# Nanobody variants against a Trueperella N-acetyltransferase

The target was an N-acetyltransferase from Trueperella. Its site comprised several β-strands, nearby loop residues and the C-terminal helix.

Target sequence: MPLRVEHNEAQARFEIFANDERVGLVEYVRNGDAVIFTHTEVSPSVSGQGVGTALVRSALDDVRERGLTAVPICPFVVGYLEKHIGDYRAEGGKVRGATSEDYALILW

Starting nanobody (VHH) sequence: EVQLVESGGGVVQPGRSLRLSCAASGFTFSDSVMHWVRQAPGKGLEWIGNIDPDGGTIYNPSLKSLVTISRDDSTNTLYLQMNSLRAEDTAIYYCARIEFSTLDQPRRTYWGKGTLVTVSS

Here is the predicted structure of the unmutated complex.
Amino acid sequence: MPLRVEHNEAQARFEIFANDERVGLVEYVRNGDAVIFTHTEVSPSVSGQGVGTALVRSALDDVRERGLTAVPICPFVVGYLEKHIGDYRAEGGKVRGATSEDYALILW
Amino acid sequence: EVQLVESGGGVVQPGRSLRLSCAASGFTFSDSVMHWVRQAPGKGLEWIGNIDPDGGTIYNPSLKSLVTISRDDSTNTLYLQMNSLRAEDTAIYYCARIEFSTLDQPRRTYWGKGTLVTVSS
């Protein structure tokens, strides 16, 4: 099944499409160089097919290529980075833990 | 209808302890991550911490030694225990719940009305 990830900057999210249907998203909040990942959603219709992993991998690759810092709050992104942070950093990716200011931004 | 109602605020002396409650209704409390936030007079919002459905907590590092968040899923109640209160802990304390976006619905944050804690001699 062909998957395509697009960065929707206007809505501060990355979206994943299967057969041109939007089937998932990962939202973020920007604060300077930080990209704070807040929530991941995948349609039940494609559950268990690696769609969420493909989405988050593509979003993190974009953050790395832009020289920005990933800040995982969303449990899916946290879990992905627990498995992949070594490789991500070796490829030049920057990651930091969320601060109280980051948590305040997602509530606001 | 989601409702969050904080209680337990009031005037307390420095050095005392206080437990705040947040009564929740209108959603599945036991499946929700819940937050405590405060706002001191003339200041911005300060995040205190959260608690997940399994009881795991994350705290603001500057407050970690002073606060404990707990939950009782049988009564749909969130708690904030505060110890060794200081004048700078004077604030309105809120509980909050984030309803994250879905493919069909935007993100929404629900706030309680707040409960005032005044720490004064």

Every structure and binding outcome was computed, and none was measured. Residues were numbered sequentially along each chain, without an antibody numbering scheme. Each variant was made from, and compared with, the running best, initially the starting design.

## CDR3 across the strands and helix

Variant 1 (N50F, L103V, T109A) ranked far lower in predicted binding. Binder Leu103 had rested against target Val23, Gly24, Leu25 and Ser43, binder Thr109 had hydrogen-bonded to the target's Leu107 backbone, and binder Asn50 had grazed target Tyr103. No reliable binding mode emerged, perhaps because the shorter CDR3 side chains gave up contacts or the phenylalanine crowded the helix.

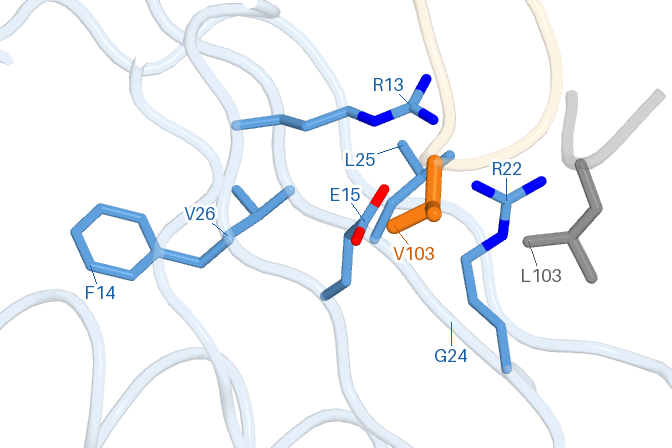
L103V overlaid on the earlier pose, with the old side chain gray, the new one orange and target residues, including Arg22, Gly24 and Leu25, blue. Only one of the repeated predictions is pictured each time, with dashes for its possible hydrogen bonds; some don't hold up in repeat predictions, and the text doesn't count them.

Following L103D and T109S (variant 2), the modelled complex showed severely impaired binding and no dependable arrangement. Serine retained a hydroxyl, but aspartate brought charge to a largely nonpolar contact, where shedding water would probably be costly.

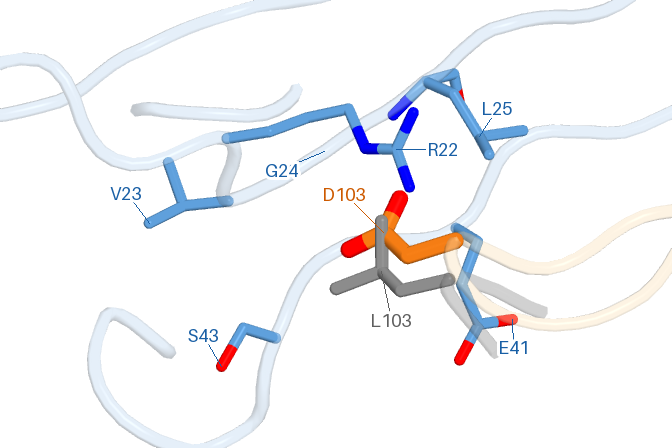
L103D overlaid on the earlier pose, near target Val23, Gly24, Leu25 and Ser43.

In variant 3, N50L and F100H raised predicted binding, and both were carried forward. Binder Leu50 in CDR2 packed against target Tyr103. Binder His100 preserved phenylalanine's contacts with target Thr38 and His39 and added a hydrogen bond to target Glu27, as a polar ring can. Backbone hydrogen bonds also linked binder Ser101 to target Glu27 and binder Thr102 to target Arg13, while binder Leu103 traded packing on target Ser43 for Arg22. Neither mutation was tested alone.

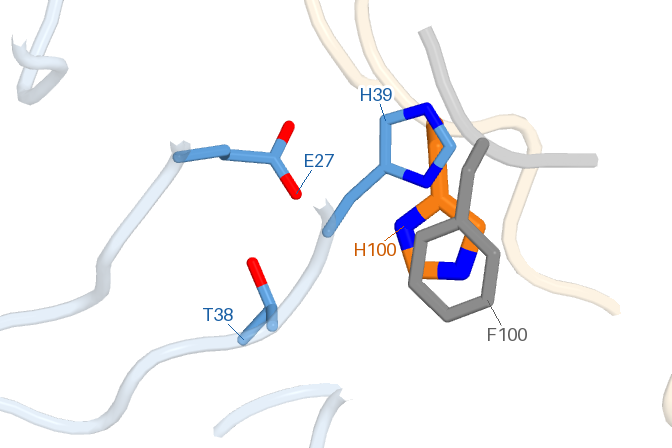
F100H beside target Glu27, Thr38 and His39.

Variant 4 (L103H, R107L) was a heavy loss for predicted binding and could not be placed with confidence. In the running best, binder Arg107 formed a salt bridge with target Glu27 and a hydrogen bond to the target's Ile106 backbone, spanning strand and helix. A leucine side chain could supply neither, and histidine made binder position 103 more polar.

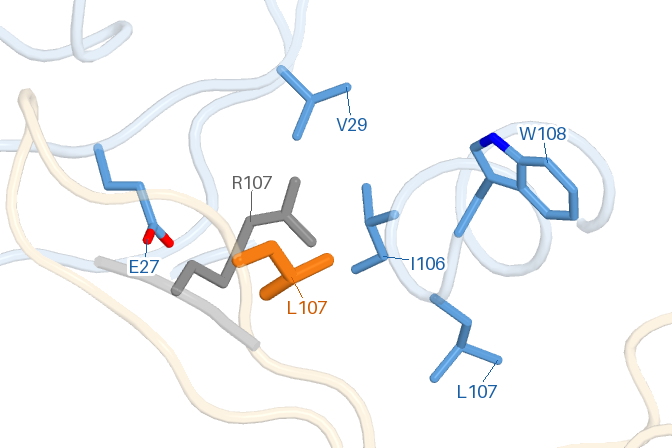
R107L overlaid on the earlier pose, near target Glu27, Val29 and Ile106.

Following H100Y and D104L (variant 5), predicted binding weakened. Binder Tyr100 still lay against target Thr38 and His39 but lacked the hydrogen bond to Glu27, possibly because its hydroxyl reached too far. Binder Thr102 lost its bond to target Arg13, although binder Ser101 gained one to target His39. Either residue at binder position 104 only brushed target Arg22.

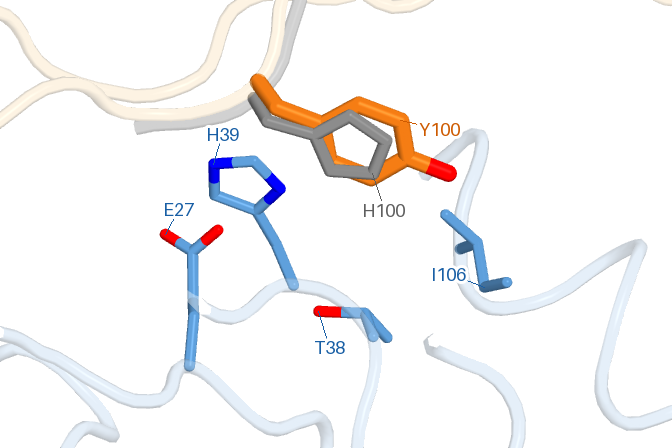
H100Y beside target Glu27, Thr38 and His39.

In variant 6, I98L and D104Y kept predicted binding about steady and were not retained. Binder Leu98 touched target Ile106 but lost isoleucine's contact with Leu107, and binder Tyr104 found no lasting partner. The backbone bond from binder Ser101 to target Glu27 also disappeared, apparently at little net cost.

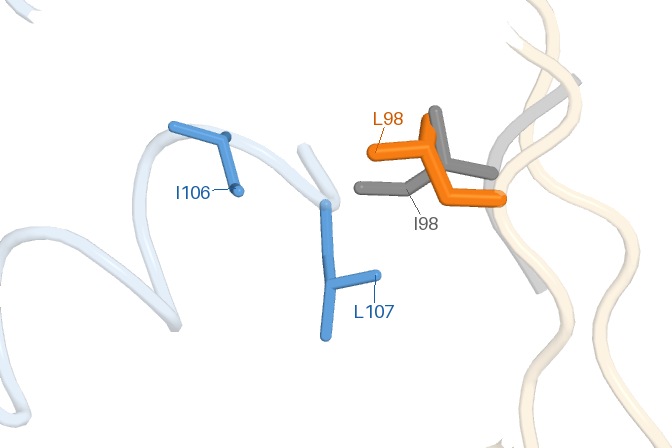
I98L beside target Ile106 and Leu107.

Variant 7 (H100T, R107N) fell far below the running best in predicted binding, with no well-defined complex. Both replaced side chains had engaged target Glu27, and their shorter substitutes may have been unable to reach it.

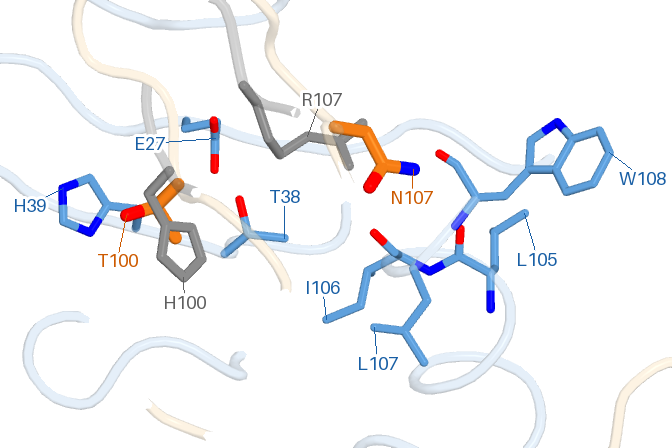
R107N and H100T overlaid on the earlier pose, near target Glu27, Thr38, His39 and Ile106.

## CDR1 and the length of CDR3

Following T28A (variant 8), modelled binding was essentially unchanged, and the mutation was not kept. Neither threonine nor alanine at this CDR1 position made persistent contact with the target.

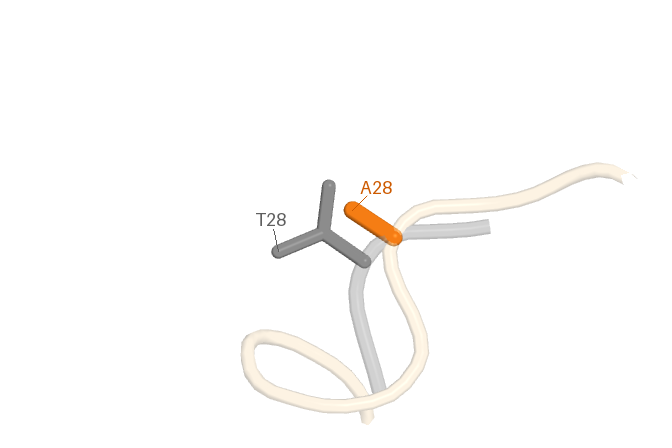
T28A, with no target residue close enough to be drawn.

In variant 9, H35V, H100T and T109E sharply lowered predicted binding and left the binder's placement uncertain. Binder His35 and Thr109 had both packed against target Leu107. Plausible causes included looser packing there, loss of the binder's His100 ring, and a carboxylate facing the target's backbone carbonyls.

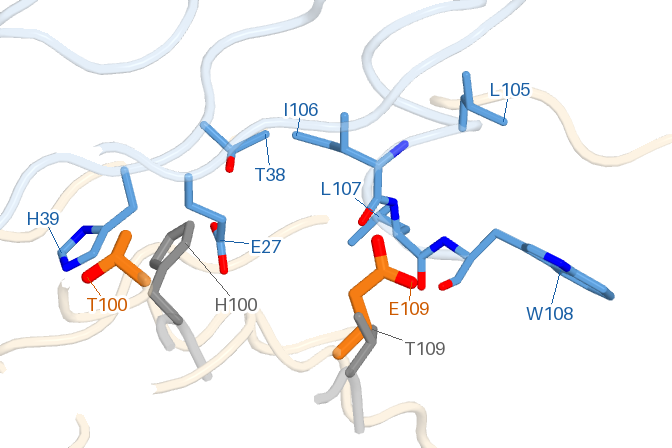
H100T and T109E overlaid on the earlier pose, near target Glu27, His39 and Leu107.

Variant 10 (S101D, R107E) was a large setback for predicted binding and yielded no convincing complex. Binder Ser101 had hydrogen-bonded to target Glu27, which also paired with binder Arg107. Making both partners acidic probably replaced attraction with repulsion.

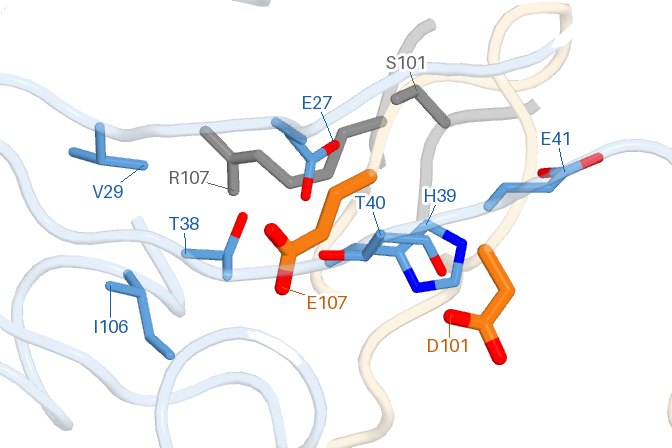
S101D and R107E overlaid on the earlier pose, near target Glu27, His39 and Glu41.

Following E99Q (variant 11), the complex showed improved predicted binding, giving a new running best. Neither residue at this CDR3 position touched the target consistently, so contacts did not explain the gain. Removing a negative charge might have eased the approach to an acidic surface.

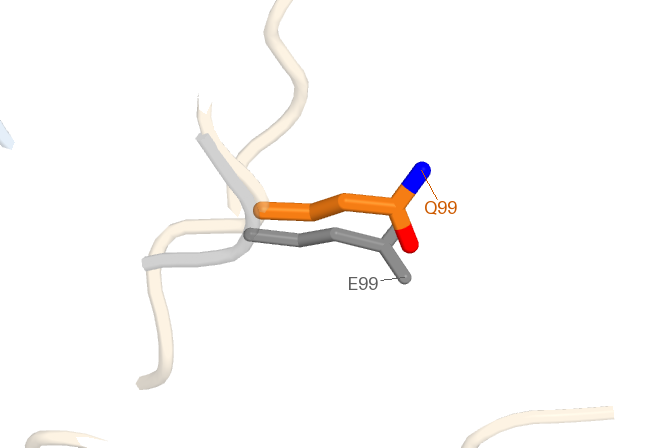
E99Q, with no target residue within drawing range.

In variant 12, A96Y and R107N greatly reduced expected binding, and no trustworthy orientation was found. Binder Ala96, at the base of CDR3, had only skimmed target Leu107. Tyrosine may have been too bulky there, while asparagine could not reproduce the salt bridge from binder Arg107 to target Glu27.

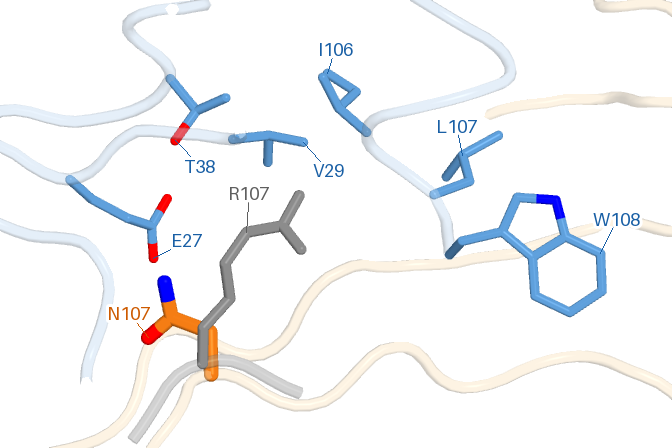
R107N overlaid on the earlier pose, near target Glu27, Val29 and Ile106.

Variant 13 (Q105S) was roughly neutral for predicted binding and did not replace the running best. Binder Gln105 had no stable partner and serine merely grazed target Arg13, consistent with a peripheral position.

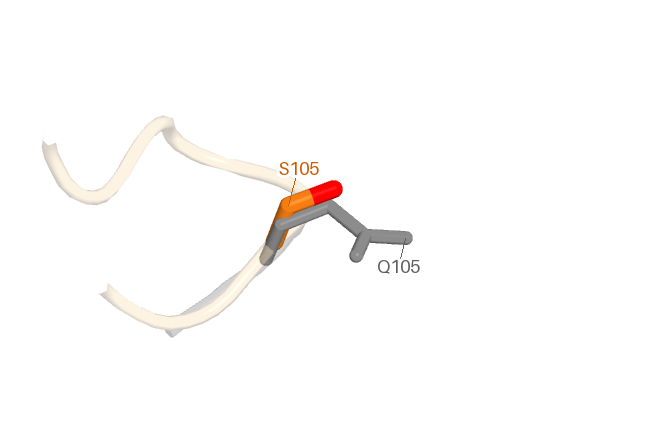
Q105S, with no target residue near enough to appear.

Following S101G, L103Y and T109Q (variant 14), computed binding deteriorated severely and the pose became unreliable. Glycine removed a side chain that had contacted target Leu25 and Glu27. The larger tyrosine and glutamine may have fitted poorly against the target's strand and helix end, respectively.

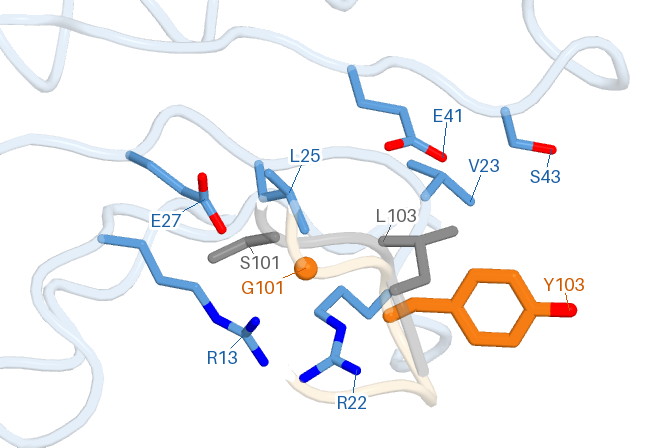
L103Y and S101G near target Arg22, Leu25 and Glu27.

## The target's C-terminal backbone

In variant 15, L50N, Q105S and T109N raised predicted binding, and all were carried forward. Whereas binder Thr109 had hydrogen-bonded only to the backbone of target Leu107, Asn109 bonded to those of Ile106, Leu107 and Trp108 and still packed against Leu107. Binder Trp111 also gained a bond to the target's Leu107 backbone. These additions plausibly outweighed reduced contact between binder position 50 and target Tyr103 and the lost bond from binder Thr102 to target Arg13, although T109N was not isolated.

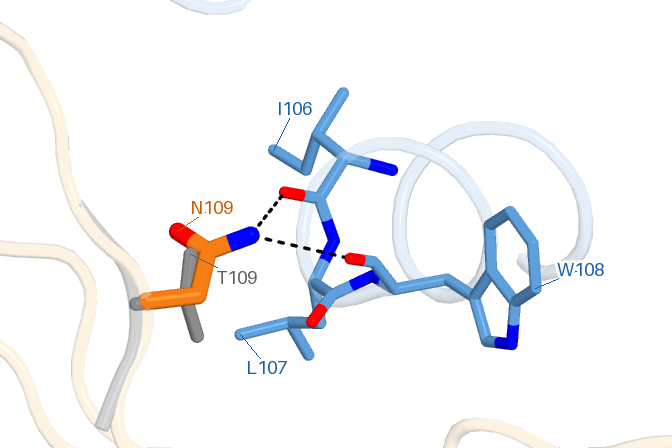
T109N beside target Ile106, Leu107 and Trp108.

Variant 16 (S101G, R107Q) fared far worse in predicted binding and had no credible docking geometry. Glutamine lacked arginine's charge and glycine lacked serine's hydroxyl, which probably loosened the hold on target Glu27.

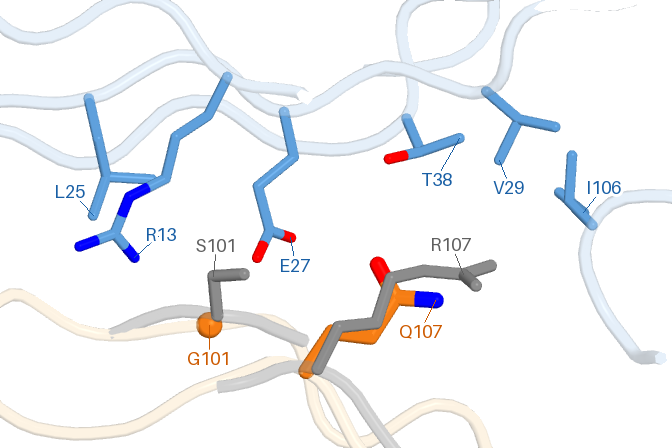
S101G and R107Q near target Leu25, Glu27 and Ile106.

Following V33I and N109T (variant 17), the modelled complex showed impaired binding. Binder position 33 in CDR1 had no sustained target contact before or after. Binder Thr109 kept its hold on target Leu107 but lost the backbone bonds to Ile106 and Trp108, and binder Trp111 lost its hydrogen bond. This supported a role for asparagine without excluding an indirect effect of V33I.

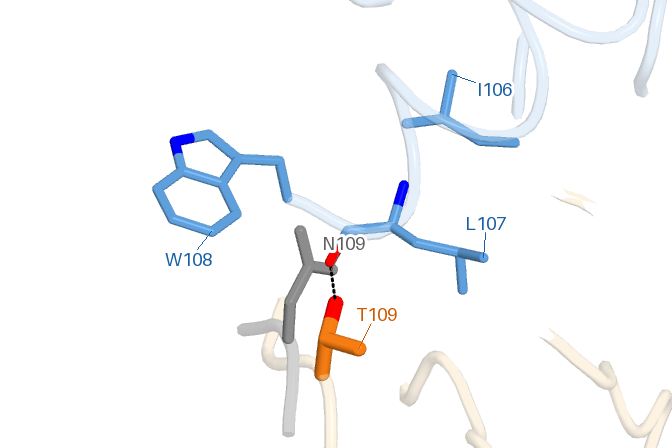
N109T beside target Ile106, Leu107 and Trp108.

## The whole interface

Variant 15 was the overall best, with predicted binding far above that of the start and a confidently modelled interface. It carried E99Q, F100H, Q105S and T109N, position 50 having returned to asparagine.

Final sequence: EVQLVESGGGVVQPGRSLRLSCAASGFTFSDSVMHWVRQAPGKGLEWIGNIDPDGGTIYNPSLKSLVTISRDDSTNTLYLQMNSLRAEDTAIYYCARIQHSTLDSPRRNYWGKGTLVTVSS

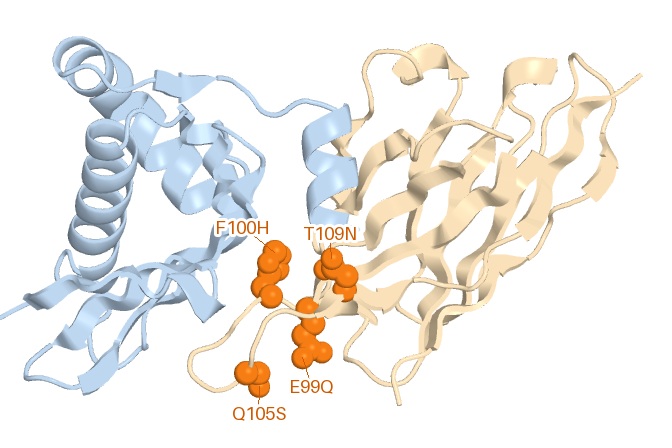
The final complex, with the target pale blue, the binder pale orange and side chains that differ from the start as orange spheres.

On the strands, the predictions favored surrounding target Glu27 with binder side chains suited to a carboxylate: a hydrogen-bonding ring at His100, a small hydroxyl at Ser101 and a long cation at Arg107. Nonpolar binder Leu103 covered the neighboring stretch around target Gly24.

At the helix, they favored a short amide, binder Asn109, against the target's backbone, with binder His35, Ile98 and Trp111 packed around target Leu107. Binder framework residues Leu45, Trp47 and Asn60 also contacted the helix but were never varied.

The predictions disfavored added acidic residues near target Glu27 or the helix end, and preferred neutral glutamine to glutamate at binder position 99. Every variant replacing binder Ser101, Leu103 or Arg107 ranked far lower, although each carried several mutations, so the individual contributions remained inferences.